Target, a DCUN1 domain-containing protein from a Candidatus Lokiarchaeota archaeon: MDIYHDEDTWETFLDEFYEVFSISDLMKRKIFICGSYLEENFNTLKEIRKEINKSESYLGFFELSFKKTHNENFIFKFDLLARISDEILMIIEHDKGGHMIELGIIISVKDYLEKTMVFVLKNAPMTQMLIRGSLLTPFFMENENLFYFESGTELKTIISMLYFKTNQI

Starting design, a 71-residue minibinder: MKAMELAKEILEEVKKELKKAVKEAFKELEKKGGPEELSQEFADFVVGLLIGYSALARELFKLAEEIEEKQ

Predicted complex (target, then binder):
Amino acid sequence: MDIYHDEDTWETFLDEFYEVFSISDLMKRKIFICGSYLEENFNTLKEIRKEINKSESYLGFFELSFKKTHNENFIFKFDLLARISDEILMIIEHDKGGHMIELGIIISVKDYLEKTMVFVLKNAPMTQMLIRGSLLTPFFMENENLFYFESGTELKTIISMLYFKTNQI
Amino acid sequence: MKAMELAKEILEEVKKELKKAVKEAFKELEKKGGPEELSQEFADFVVGLLIGYSALARELFKLAEEIEEKQ
């Protein structure tokens, strides 16, 4: 129940942190990539991480990157990872699954909201309901934080423009 | 490369001390039998240490690069 009293859980988390962020990578900005783990959607997330990790300045990671850090309260694990990250990328291709709960947490915590960019699949029926339900409204207030895409190729192009054009020097 | 190598050695030592500090802090909290909010305070402590470690790495590598470029 109270896994916070489990020394092994904290030891596992630290070991995974050092595996994901080696000493050579510690100076890099940590980009927490969130989205659906359904097979095709997760392939999109993996391609985004690969694109980000071409950079010498950024290191993209997933909740799944901390696979051994098990927590019956997945909200706690998300909170830990969100807090250690420098930026959060939330990829929304549908409105089902745990990433919608994560979006709700992001909206509710000012520090997470301020470091999150949201990418929404345009014209998906359930995505339109999400827009009408005001879950994306906080991101409208920061014009640079909400992006629409129609394909995985376009999504990769948007991500490349955001992370590589700022590294022009 | 002396400055960059030293920076990495410092970070390896800090990593060891960080692991020790977390383990010692956890055992201290267990010994006191703190209230249920101890778990949140401990998470705040660990997260703070890791954020600080990452910030230290950024500053050490920045400094090491500046030293080696001026030589």

The site is mostly helical. Target W10, F13, L14, F17 and Y18 form a hydrophobic strip that continues to I23, L26 and M27, bordered by charged residues such as E7, D15, R83 and D86. The binder lies against it with two helices. Every structure and every change in binding described here is a computational prediction, with no measurement to confirm it. Each candidate is made from and compared with the baseline, the best design so far.

The first candidate carries V22→L and K23→R in helix 1, where the valine rests on target L14 and the lysine on target E7. If tested, it should come out behind the baseline. L22 meets target W10 and E11 in place of L14, and R23 leaves E7 for a salt bridge with E11. Losing the hydrophobic fit to L14 may be the cost, though either mutation could be responsible.

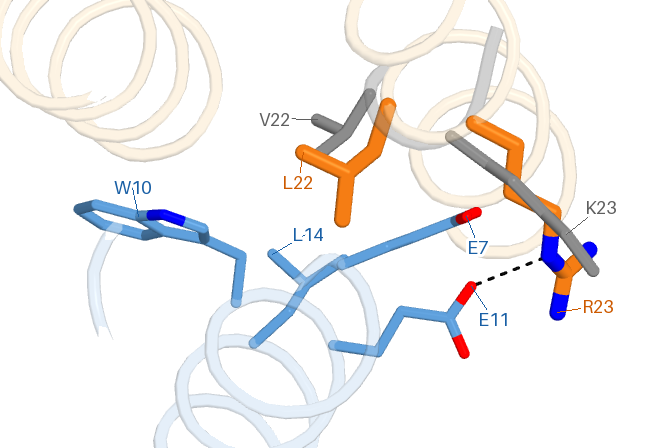
V22→L and K23→R near target E7, W10, E11 and L14, with old side chains gray, new ones orange and target residues blue. Here and below, any dashes link polar atoms that lie close in one sampled model; only those that persist from model to model count as bonds in the text.

V22→L, again opposite target L14, now comes with A57→I, at a helix 2 alanine that touches target L26. The predicted change in binding is a decrease. L22 keeps target L14 and adds W10 and E11, while I57 stays on L26. Elsewhere, binder E12 loses target I23, and binder K19 and Y53 come off target Y18, suggesting that the added bulk shifts how the helices sit.

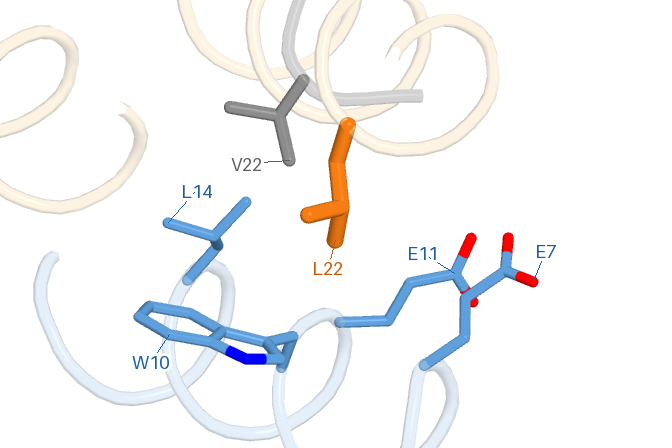
V22→L beside target E7, W10, E11 and L14.

V22→T alone puts a hydroxyl on the side chain facing target L14. Applied to this binder, it yields predicted binding about equal to the baseline's. T22 still touches L14. Threonine has nearly the shape of valine, so size may matter more here than strict hydrophobicity.

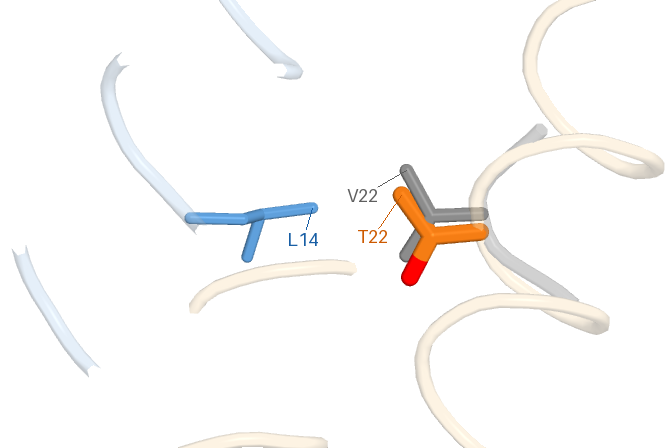
V22→T against target L14.

L18→W and I51→W replace a helix 1 residue that grazes target Y18 and a helix 2 residue that grazes target R83. The model says the pair greatly weakens the interface. It cannot place the binder reliably, so the new contacts are unknown. One or both indole rings may simply be too large for the space.

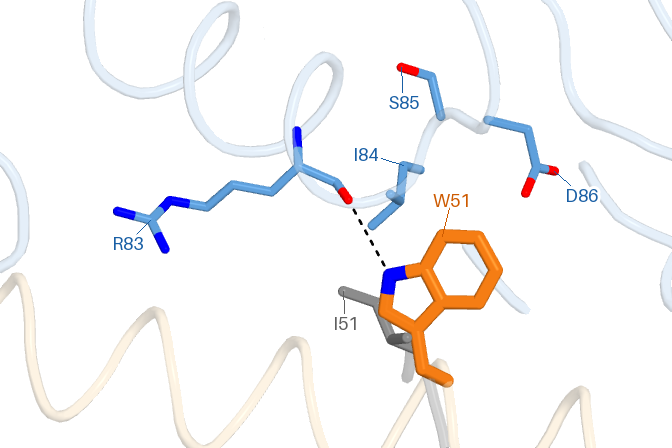
I51→W near target R83, I84, S85 and D86.

E12→K reverses a charge on helix 1 next to target I23, and L63→E adds one at a helix 2 position with no consistent target contact. For binding, the pair is predicted to be inconsequential. K12 still lies against I23, and E63 stays outside the interface. The I23 contact probably uses the side chain's carbon stem, which glutamate and lysine both offer.

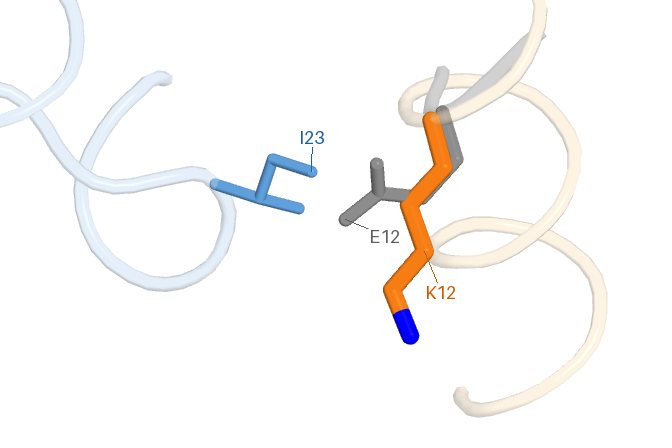
E12→K next to target I23.

V46→M and F61→M change helix 2 residues that sit against target W10 and M27, respectively. If tested, this candidate should fall far behind the baseline. No dependable bound structure emerges. Flexible methionines may fill these places less well than a compact valine and a flat ring, but there are no contacts to check that against.

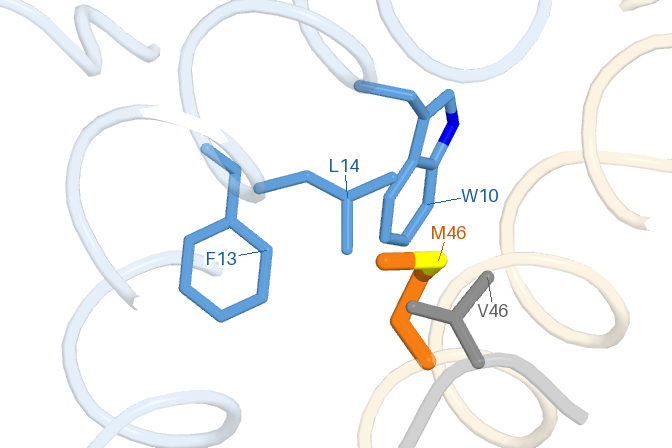
V46→M, with the variant laid onto the earlier design's pose, near target W10, F13 and L14.

L18→I and S39→Q alter residues that only brush the target, at Y18 from helix 1 and at H5 from helix 2. The computed change in binding is an increase, and this candidate becomes the baseline. I18 remains marginal, whereas Q39 lies against target Y4 and H5 and hydrogen-bonds to H5. Binder K15 also gains a backbone hydrogen bond with target Y18, and binder K19 trades Y18 for a salt bridge with target E11. Glutamine's longer reach is a plausible reason, but neither mutation is tested alone.

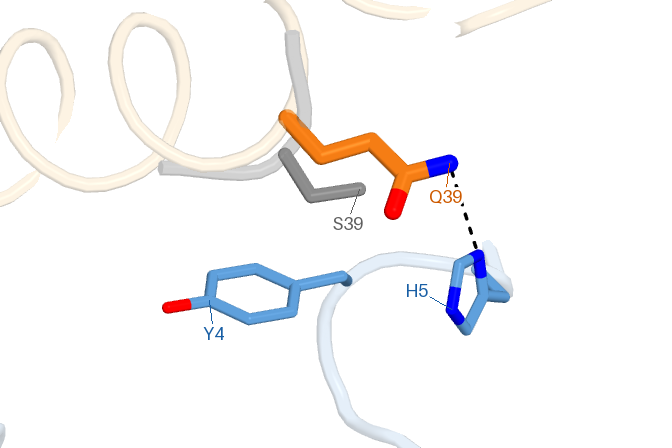
S39→Q beside target Y4 and H5.

Q39→T shortens that glutamine, and Y53→F removes the hydroxyl from a helix 2 ring lying against target Y18 and L26. Together they yield a binder predicted to match the baseline, which stays unchanged. T39 keeps target Y4 but loses H5, F53 keeps the tyrosine's partners, and binder F61 picks up target I23. Either the H5 hydrogen bond is dispensable or the other changes offset its loss.

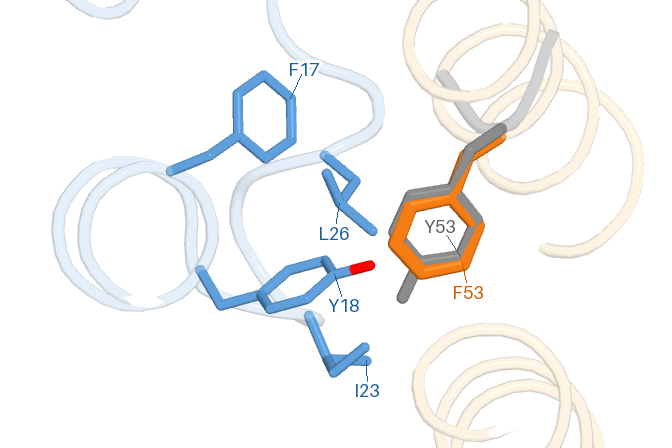
Y53→F among target F17, Y18, I23 and L26.

F26→W enlarges the helix 1 ring covering target H5, D6, E7 and W10, while A43→T enlarges a helix 2 residue that touches target Y4 and W10 in this baseline. The model says the pair strengthens the interface, and both mutations are carried forward. W26 keeps the phenylalanine's contacts and extends to target Y4, while T43 retains W10. The broader ring may cover this N-terminal stretch more fully, although the threonine could also contribute.

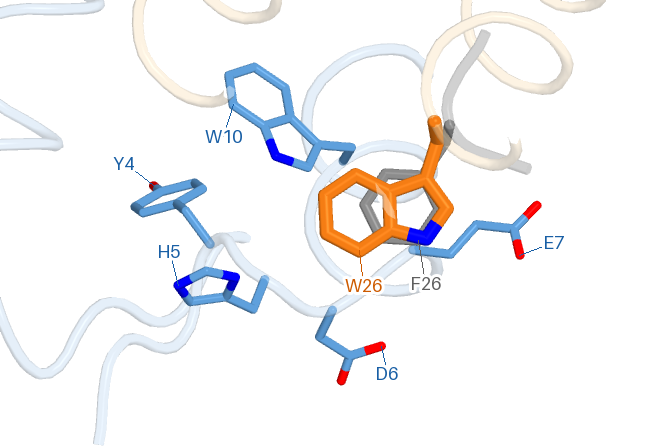
F26→W with target Y4, H5, D6, E7 and W10.

E12→Y changes the residue beside target I23, and L50→I changes the helix 2 leucine seated among target F13, L14 and F17. For binding, the combination is predicted to be very harmful. Y12 and I50 keep those partners and I50 adds target I84, so the contacts do not explain the drop. Isoleucine branches closer to the backbone and might fit less well, but the tyrosine cannot be ruled out.

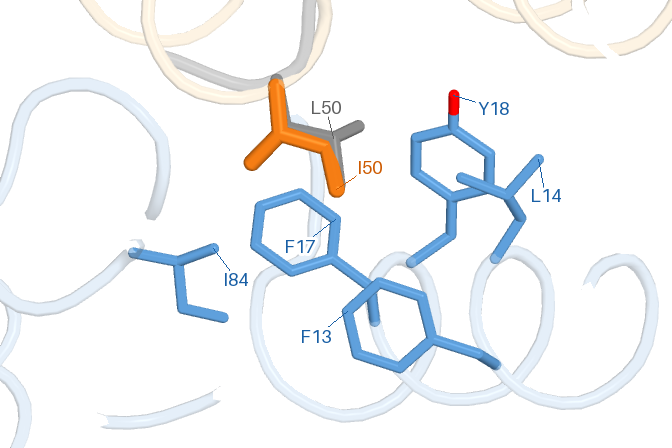
L50→I among target F13, L14, F17, Y18 and I84.

F42→A removes a helix 2 ring from target W10, and L50→F introduces one where leucine meets target F13, L14 and F17. If tested, this candidate should finish far behind the baseline. Its position on the target is too uncertain to read contacts from. Uncovering W10, crowding the leucine's place, or both could account for the result.

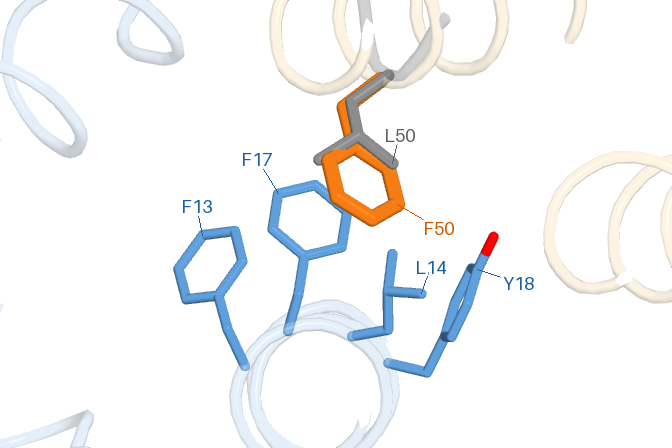
L50→F near target F13, L14, F17 and Y18.

D44→T replaces the helix 2 aspartate that forms a salt bridge with target R83, and V46→M again replaces the valine on target W10. Predicted binding decreases. T44 makes a hydrogen bond to R83, M46 moves over to target F13 and L14, and binder T43 loses W10. Both the missing charge pair and the rearranged packing around W10 are plausible costs.

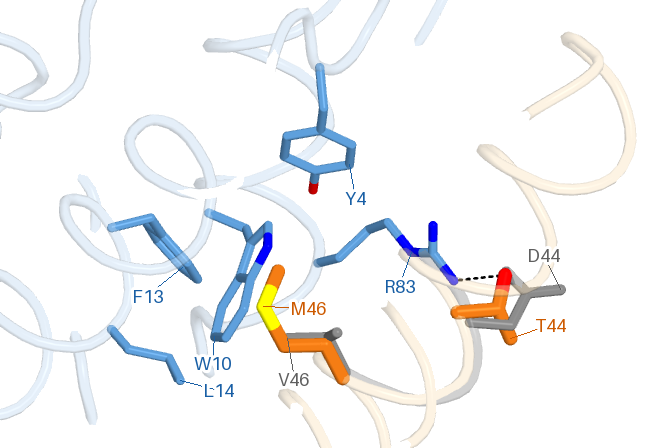
V46→M and D44→T with target Y4, W10, F13, L14 and R83.

Y53→H puts a smaller, more polar ring where tyrosine touches target Y18 and L26. Applied to this design, it yields a binder predicted to be tighter, which becomes the baseline. H53 keeps both partners and adds a hydrogen bond to Y18. Binder L50 now also reaches Y18 and binder A57 reaches target M27, though binder R58 loses a hydrogen bond to the target K28 backbone. The gain belongs to this one mutation, probably through the new bond and a closer seating of helix 2.

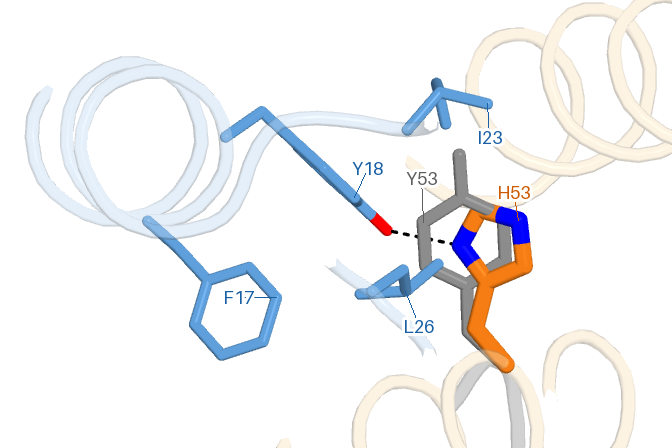
Y53→H among target F17, Y18, I23 and L26.

E12→V and K23→H change helix 1 residues that lean on target I23 and E7, respectively. The model says they leave the interface about as strong as before, and neither is kept. V12 still meets I23, and H23 hydrogen-bonds to E7. Each seems to offer a comparable substitute for the old contact.

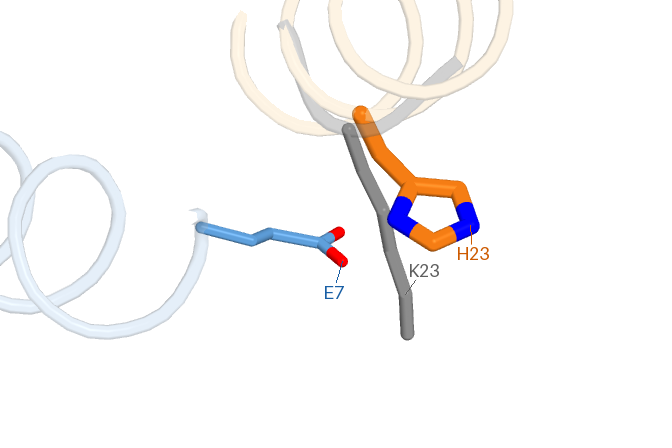
K23→H next to target E7.

W26→Y swaps the ring spanning target Y4 through E7 and W10, and E30→K reverses a helix 1 charge that has no regular target partner. For binding, the pair is expected to make little difference, and the baseline stands. Y26 rests on target D6, E7 and W10 and hydrogen-bonds to the backbone from Y4 through E7, while binder K30 remains unengaged. Those polar contacts may make up for the smaller ring.

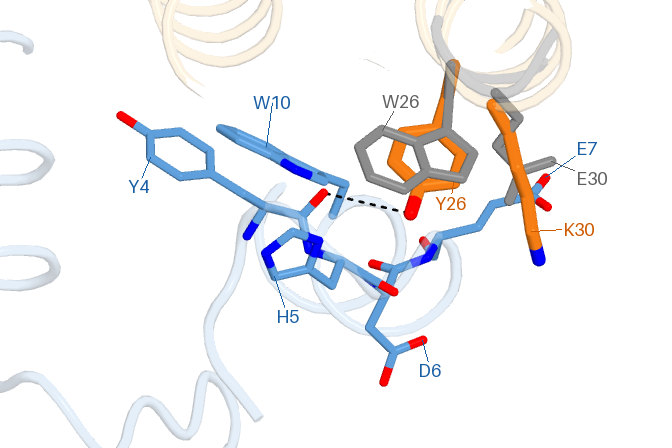
W26→Y and E30→K with target Y4, H5, D6, E7 and W10.

D44→W alone replaces the salt-bridge partner of target R83 with a large neutral ring. If tested, it should trail the baseline. W44 lies against R83 without pairing its charge. Binder R58 also loses its salt bridge to target D86, along with its closeness to the like-charged target K30. Read alongside the D44→T candidate, this suggests that a negative charge suits position 44.

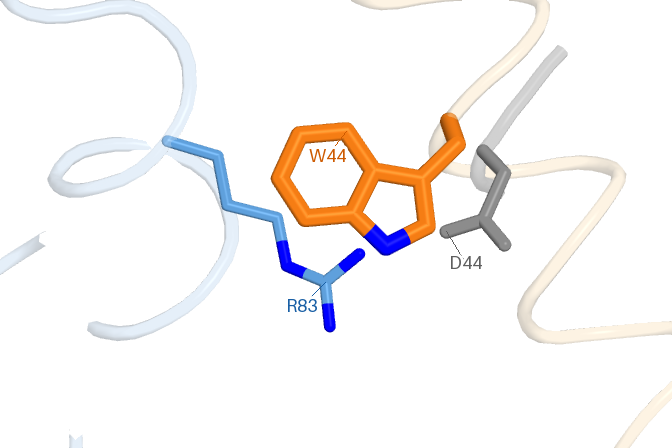
D44→W against target R83.

K27→R changes a helix 1 lysine that in this baseline only skims target E7, and T43→S trims a methyl group from the residue against target W10 and F76. The computed change in binding is negligible, so neither is adopted. R27 forms a salt bridge with E7, and S43 keeps the threonine's partners. The methyl may be dispensable, and a salt bridge at the rim may gain little over contact with water.

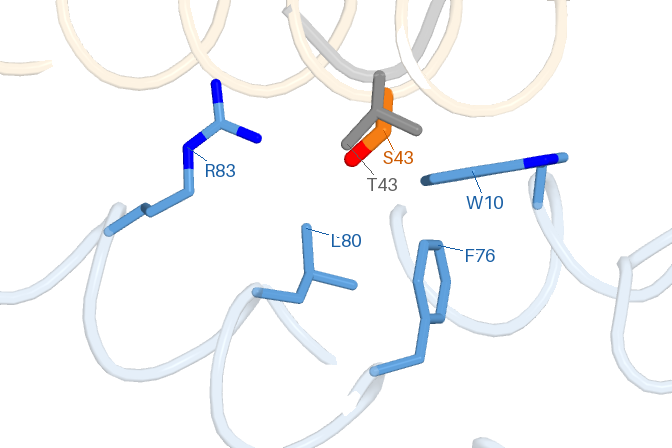
T43→S near target W10, F76, L80 and R83.

The best design overall is the Y53→H candidate, which also carries L18→I, S39→Q, F26→W and A43→T. It is predicted to bind far better than the start, and its interface is modelled with confidence.

Its sequence: MKAMELAKEILEEVKKEIKKAVKEAWKELEKKGGPEELQQEFTDFVVGLLIGHSALARELFKLAEEIEEKQ

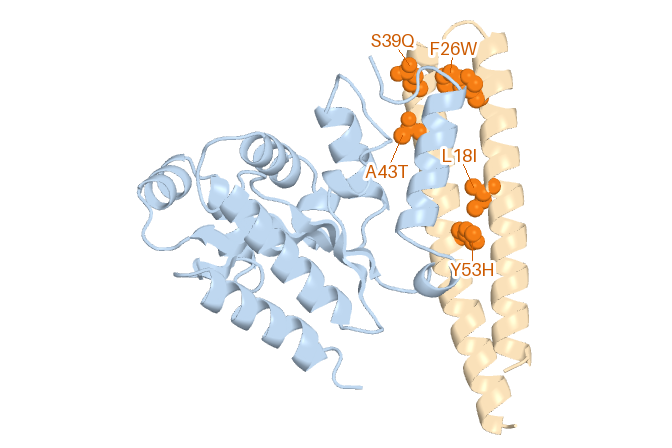
The whole final complex, with the target pale blue, the binder pale orange and the side chains that differ from the start as orange spheres.

The predictions favor a closely fitted hydrophobic center on helix 2: leucine at binder position 50 against target F13, L14, F17 and Y18, phenylalanine at 42 and valine at 46 against target W10, and alanine at 57 and phenylalanine at 61 toward target L26 and M27. Every candidate that alters one of these fares worse, though always with a second mutation present, so their individual weights are uncertain. On helix 1, position 22 suits a compact valine or threonine facing target L14.

Around that center, the predictions favor histidine at binder position 53, hydrogen-bonded to target Y18, and aspartate at 44, paired with target R83. Both preferences rest on single mutations. The target's N-terminal stretch is best served by tryptophan or tyrosine at binder position 26, a small threonine or serine at 43, and a polar glutamine or threonine at 39. Binder S54 and R58 make polar contacts with target K30 and D86, respectively, but are never varied.

Binder position 12 accepts glutamate, lysine or valine, and the changes tried at 27, 30 and 63 appear tolerated. The predictions argue against tryptophans at 18 and 51 together, extra bulk at 22, methionine at 46, reshaping the leucine at 50, and removing the negative charge at 44.